# Nanobody mutations at a helical site on a response regulator receiver protein

The target, a response regulator receiver protein from Geobacteraceae, poses a problem of mixed chemistry. Its mostly helical site combines leucines, alanines, a methionine and a threonine with three glutamates and an arginine, so a binder must cover nonpolar surface while accommodating charged groups that are costly to remove from water. All structures and binding effects described here are computed, and however reasonable they look, none has been measured.

Target sequence: MEKRKVLFVDDDVQYLRLLISIVTDVGFDSCRASSAEEALALLATKRFEMMVTDLQMPGMDGLELSTLAKRLDPDMEIVLVTGAVSPEVLVRAATIGISTVLAKPCRVEEIKALVQEGAGASIPAAPTGSGAWRLGRCC

Starting nanobody (VHH): EVQLVESGGGLVQAGGSLGLSCSASGLVSSIIYTGWYRQAPGKQREFVARIYFVDYETYADTVKGRFTISRDNAKNTVYLQMNSLKPEDTAVYYCSSLTLSLRSYWGQGTLVTVSS

This is the structural model for those sequences.
Amino acid sequence: MEKRKVLFVDDDVQYLRLLISIVTDVGFDSCRASSAEEALALLATKRFEMMVTDLQMPGMDGLELSTLAKRLDPDMEIVLVTGAVSPEVLVRAATIGISTVLAKPCRVEEIKALVQEGAGASIPAAPTGSGAWRLGRCC
Amino acid sequence: EVQLVESGGGLVQAGGSLGLSCSASGLVSSIIYTGWYRQAPGKQREFVARIYFVDYETYADTVKGRFTISRDNAKNTVYLQMNSLKPEDTAVYYCSSLTLSLRSYWGQGTLVTVSS
């Protein structure tokens, strides 16, 4: 079985470094991008089975980035991370084909589970302020 | 290295239409997206429209429904079709491309004047 290759996109460099260290410890391939433009350059040249992207970024946001990613590879699994979950965000994410929305701050266990198991992962309940929304196909 | 050349600017009456072209040369396979920007006298440059390598387009709110961006990959050319033009659309229009190296390249601009 091929290792999962995961793209992490977040303009918070310290958070990205933490996520990468965790994924590396479990033996997965990963790349990071600190902007939507950097992410697009990686997507144009490499194949990823999963992208974990922040919603709120300067310029292009994570929903627009996810739309482009799905047009490039409809089978790519996308996890959206946001500090501001709303019904509008969830509807747009489902329409785009995003599989999971996580509330910031995300726990290490949540990201690890999604990277290891994909959309079928059991995401441990957060003790405070966090949430996860599994999204089906939009009708 | 990418070089961009705009063409198609000119004078047009309000309500009319005009098409702009942006021809790219050099390392065109490295282009992630190409967009159109405009700058009216005394104003800041503003985004108009952008087309990505995956056939996804986005527009500024002020031009949605009136302008259409498109691409001909065989000619390495991006087009901006401008319909229902208003005097407020008067500006120098620039094309710009972002490449895989995360560098932006700009054309020299083409003037569009919309008379009332």

Residues are numbered sequentially along each chain, not by an antibody scheme. At the start, the binder's CDR1 loop meets target L40 and A41, CDR2 covers a patch including target M60, L68, R71 and L72, and CDR3 lies along target E37, E38, A41 and T45. All mutations are in the binder, and each mutant is compared with the parent sequence, the best design up to that point.

Mutant 1. F53→M with L100→V gives higher predicted affinity. In CDR2, M53 rests on target A44 and L72 as the phenylalanine does, and in CDR3, V100 keeps the leucine's contacts with target A41 and T45. A flexible chain and a shorter one may fit these surfaces more easily, but the unchanged contacts do not explain the gain. Both mutations are carried forward.

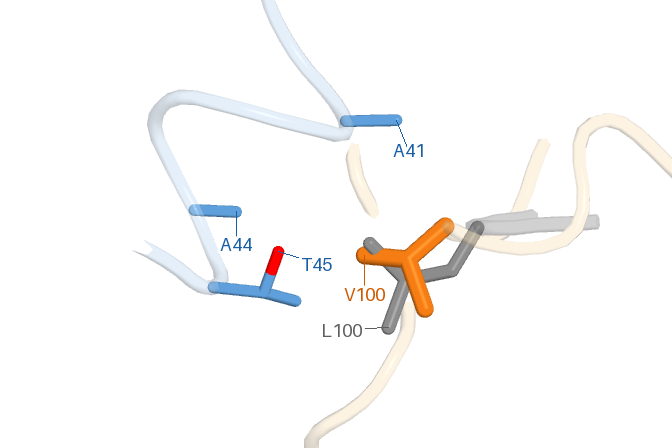
L100→V beside target A41, A44 and T45, with the old side chain in gray, the new one in orange and target residues in blue. These views use one predicted model apiece and draw its polar contacts as dashes; only those that persist from model to model count as bonds in the text.

Mutant 2. With V54→L and L102→M, predicted affinity is higher. L54 in CDR2 stays against target R71 and L72 and adds a backbone hydrogen bond to R71, while M102 in CDR3 stays on target E37 and E38. Elsewhere, target E37 gains a contact from binder Y33 and a hydrogen bond from binder Y52, and binder Y56 reaches target M60. These additions may outweigh the losses: binder Y52 leaves target L68, binder M53 leaves target A44, and binder D55 gives up its backbone hydrogen bond to target R71. Both mutations join the parent sequence.

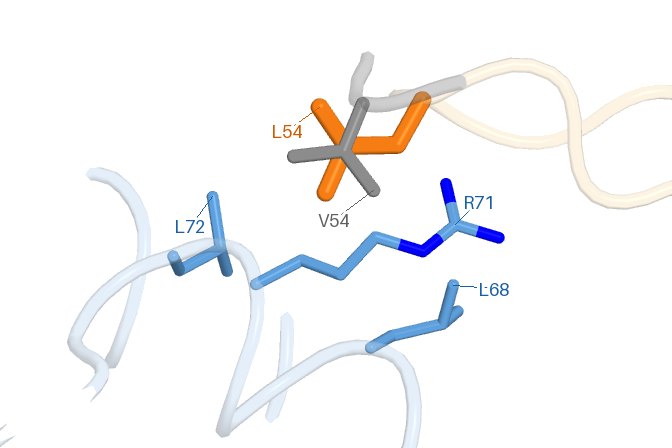
V54→L beside target L68, R71 and L72.

Mutant 3. Y52→P and Y56→D make predicted affinity far lower. In the parent sequence, Y52 hydrogen-bonds to target E37 and lies against L40 and M60, while Y56 hydrogen-bonds to target E64 and lies against M60 and L68. Each CDR2 tyrosine thus offers a ring for nonpolar surface and a hydroxyl suited to a carboxylate. Neither proline nor aspartate does both, which may be why the mutant has no reliable modelled pose.

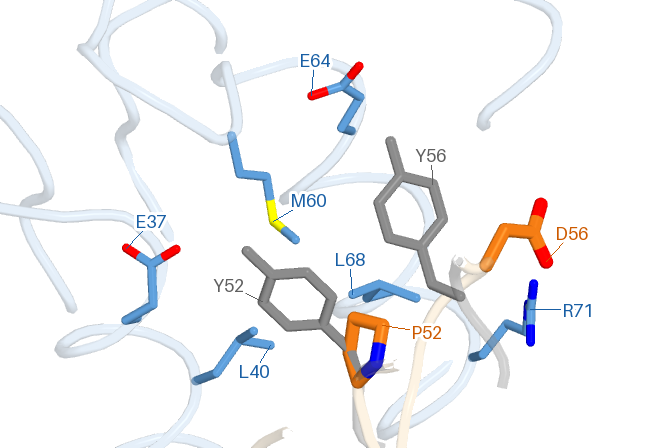
Y52→P and Y56→D, laid onto the parent pose near target E37, L40, M60, E64, L68 and R71.

Mutant 4. For Y33→F with Y52→R, predicted affinity is much lower, and the binder cannot be placed with confidence. In the parent sequence, both Y33 in CDR1 and Y52 touch target E37. Arginine could in principle pair with that glutamate, but it is probably a poor substitute for a ring against target L40 and M60. The effect of losing the Y33 hydroxyl cannot be separated.

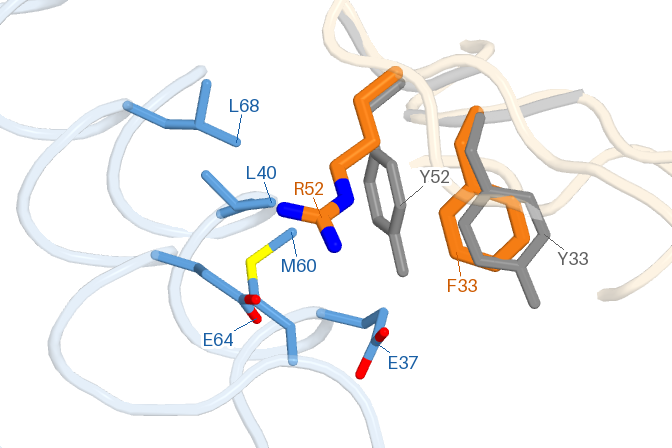
Y33→F and Y52→R, laid onto the parent pose near target E37, L40 and M60.

Mutant 5. Combining L54→I with Y56→D lowers predicted affinity sharply. The binder adopts a different pose, in which position 54 leaves target R71 and L72, and position 56 leaves target M60, E64 and L68. Both new residues meet target R47 instead, with D56 forming a salt bridge. Aspartate may be unwelcome beside target E64, and the new ion pair apparently does not make up for the lost contacts.

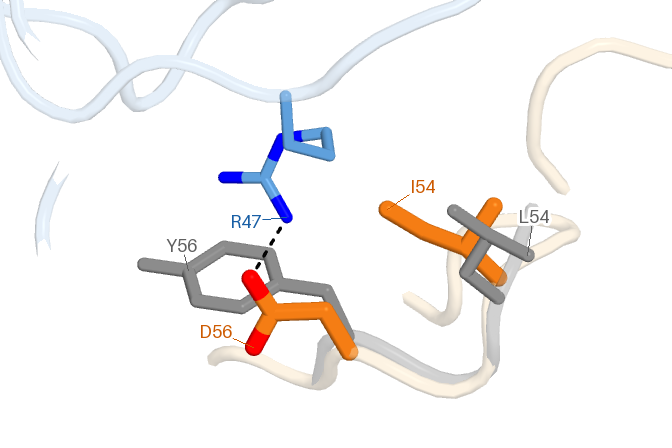
L54→I and Y56→D beside target R47, with the parent binder laid onto the new pose.

Mutant 6. I32→L with L54→V yields far lower predicted affinity and no dependable pose. In the parent sequence, I32 in CDR1 sits on target L40 and A41, and L54 engages target R71 and L72. Both replacements remain hydrophobic, which points to shape or reach. Valine at 54 supports a pose in the starting design, so it need not prevent docking by itself.

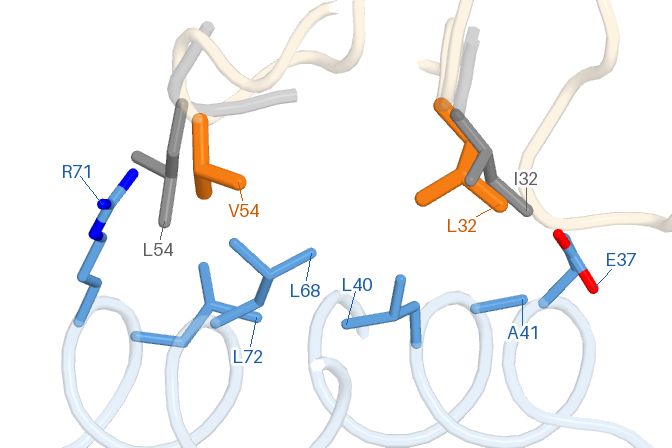
I32→L and L54→V with target E37, L40, A41, L68, R71 and L72.

Mutant 7. After Y33→F and L98→Q, predicted affinity is far lower. F33 still rests on target E37, but Q98 in CDR3 only grazes that residue, against which the leucine packs. Binder I32 also shifts from target L40 to E37. Leucine may suit the nonpolar stem of the glutamate better than a polar amide does, although the missing hydroxyl at 33 could also contribute.

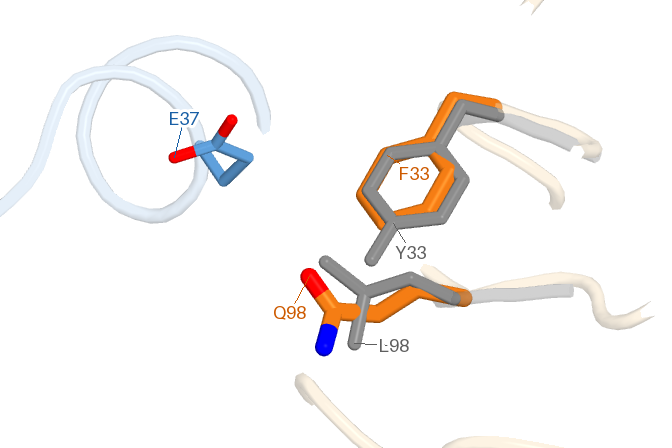
Y33→F and L98→Q beside target E37.

Mutant 8. Y33→F paired with L98→S gives lower predicted affinity. F33 again stays on target E37, while the short S98 makes no lasting target contact. Binder I32 loses target L40, and binder M102 takes over from V100 at target A41. This mutant differs from mutant 7 only at position 98, so serine costs less than glutamine here, perhaps because a small polar group is easier to accommodate.

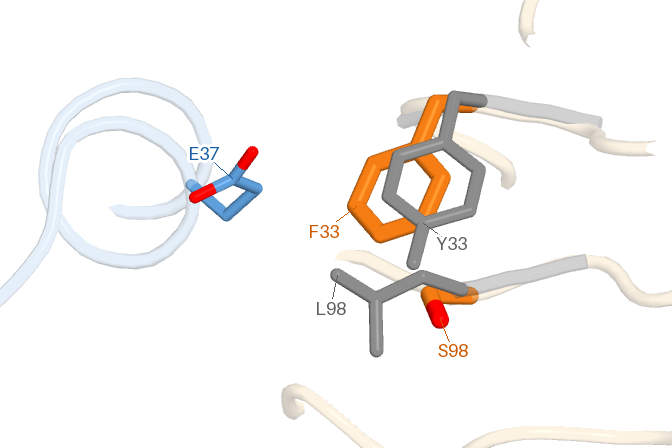
Y33→F and L98→S beside target E37.

Mutant 9. I32→V and R50→K together make predicted affinity higher. V32 keeps target L40 and A41 and adds E37, and binder M53 gains a contact with target L40. K50 in CDR2, like the arginine, only brushes target E37. The smaller valine may let the loops settle closer, but neither mutation is tested alone. Both enter the parent sequence.

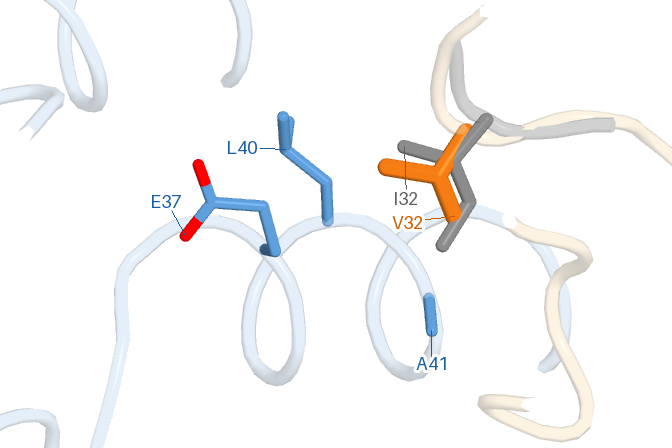
I32→V beside target E37, L40 and A41.

Mutant 10. With Y52→H and Y56→L, predicted affinity is much lower, and no convincing pose emerges. Histidine is shorter than tyrosine and may not span target E37, L40 and M60. Leucine could suit target M60 and L68, but its side chain cannot replace the hydrogen bond to target E64.

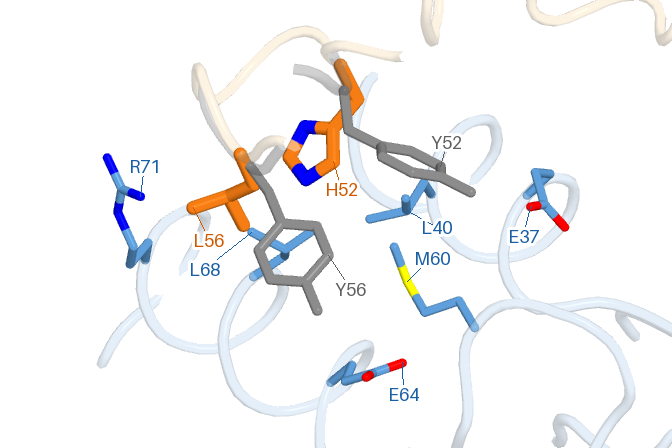
Y52→H and Y56→L, laid onto the parent pose near target E37, L40, M60, E64 and L68.

Mutant 11. L54→W plus V100→P leaves predicted affinity far lower and the binder's position uncertain. Tryptophan may be too bulky for the leucine's place against target L68, R71 and L72. Proline restricts the backbone and could distort CDR3 where valine meets target A41 and T45. Either change could account for the loss.

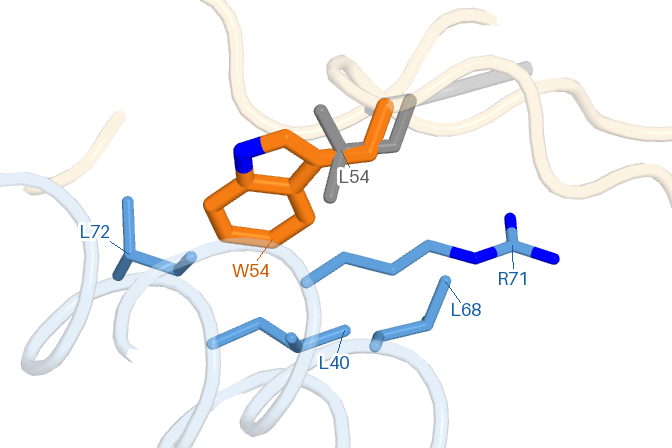
L54→W beside target L40, L68, R71 and L72.

Mutant 12. M53→I and Y56→N lower predicted affinity greatly, leaving no trustworthy pose. In the parent sequence, M53 touches target L40, A44 and L72, a spread that the stiffer, β-branched isoleucine may not match. Asparagine can form hydrogen bonds, but it lacks the ring and length with which Y56 covers target M60, E64 and L68.

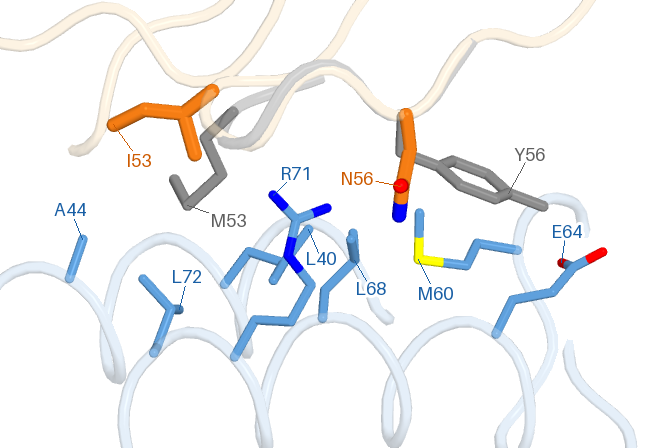
M53→I and Y56→N, laid onto the parent pose near target L40, A44, M60, E64, L68 and L72.

Mutant 13. For Y52→H with Y56→G, predicted affinity is far lower, and the complex cannot be modelled reliably. Glycine removes the side chain that meets target M60, E64 and L68, while histidine may fall short of the hydrogen bond to target E37. As in mutants 3 and 10, both tyrosines change together, so their separate contributions are unknown.

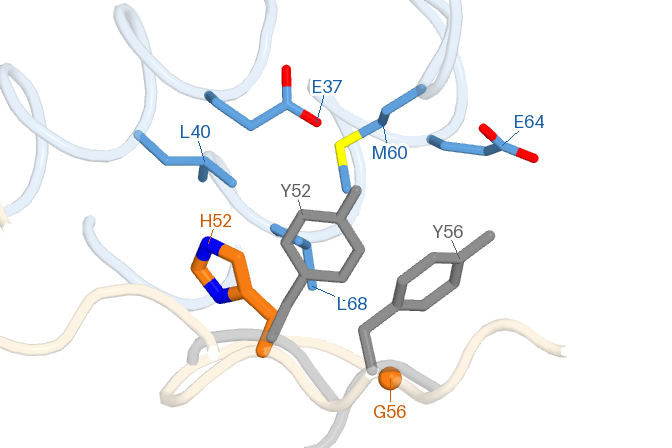
Y52→H and Y56→G, laid onto the parent pose near target E37, L40, M60, E64 and L68.

Mutant 14. Y33→S with L54→F results in much lower predicted affinity. F54 still touches target L68, R71 and L72 but lacks the backbone hydrogen bond to R71. S33 keeps contact with target E37 and adds a hydrogen bond, and binder K50 closes in to form a salt bridge with the same glutamate. However, binder V32 loses target E37, and binder Y52 loses both its hydrogen bond to E37 and its contact with target L40. The new polar interactions seem a poor exchange for those lost.

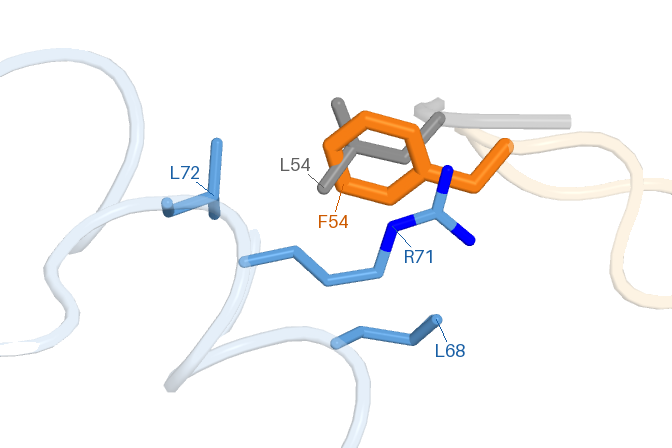
L54→F beside target L68, R71 and L72.

Mutant 15. With L54→V and V100→L, predicted affinity is far lower, and no pose is well supported. Valine may reach target L68, R71 and L72 less well, and leucine may crowd target A41 and T45. Yet both residues contact these surfaces in the starting design, which suggests that their effect depends on the surrounding sequence.

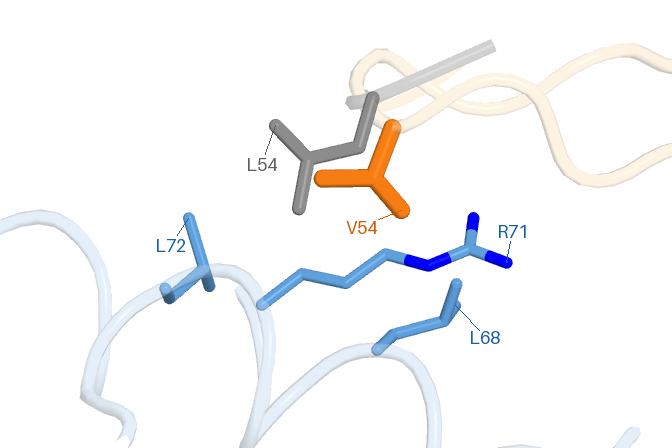
L54→V beside target L68, R71 and L72.

Mutant 16. M53→V and Y56→I give much lower predicted affinity, with the binding geometry unresolved. Valine has less reach than methionine toward target L40, A44 and L72. Isoleucine offers neither a ring for target M60 and L68 nor a hydroxyl for target E64. Hydrophobic character alone appears insufficient at this pair of positions.

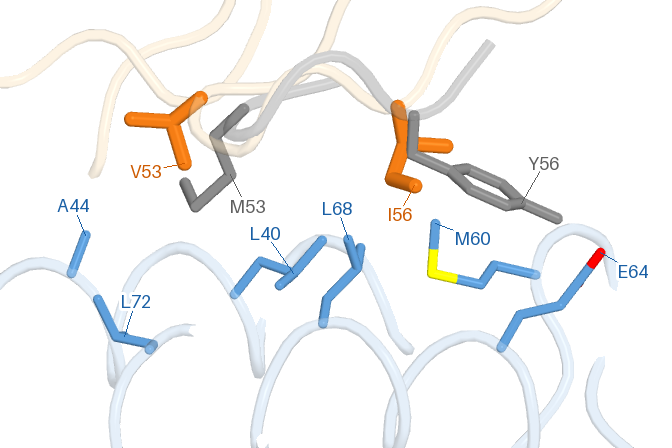
M53→V and Y56→I with target L40, A44, M60, E64, L68 and L72.

The best design overall is mutant 9, which carries I32→V, R50→K, F53→M, V54→L, L100→V and L102→M. Its predicted affinity is far higher than that of the starting nanobody, and its interface is modelled with confidence.

Final sequence: EVQLVESGGGLVQAGGSLGLSCSASGLVSSIVYTGWYRQAPGKQREFVAKIYMLDYETYADTVKGRFTISRDNAKNTVYLQMNSLKPEDTAVYYCSSLTVSMRSYWGQGTLVTVSS

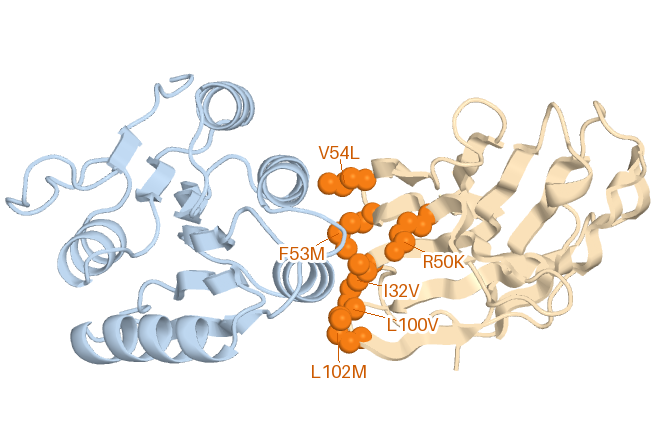
The whole final complex, with the target in pale blue, the binder in pale orange and side chains that differ from the start as orange spheres.

Against this target, the predictions favor a CDR2 with tyrosines at 52 and 56, which cover target L40, M60 and L68 while hydrogen-bonding to target E37 and E64. Between them, they favor a flexible methionine at 53 and a leucine at 54 that lies on target L68, R71 and L72, with a backbone hydrogen bond to R71. Compact valines at binder positions 32 and 100 suit the surface around target A41, while binder Y33, L98 and M102 gather around target E37.

The predictions disfavor replacing the CDR2 tyrosines, putting polar residues at 98, using β-branched or aromatic residues at 54, and trading established contacts for a new salt bridge. Because every mutant changes two residues, these preferences are inferred from combinations and are less certain for any single position.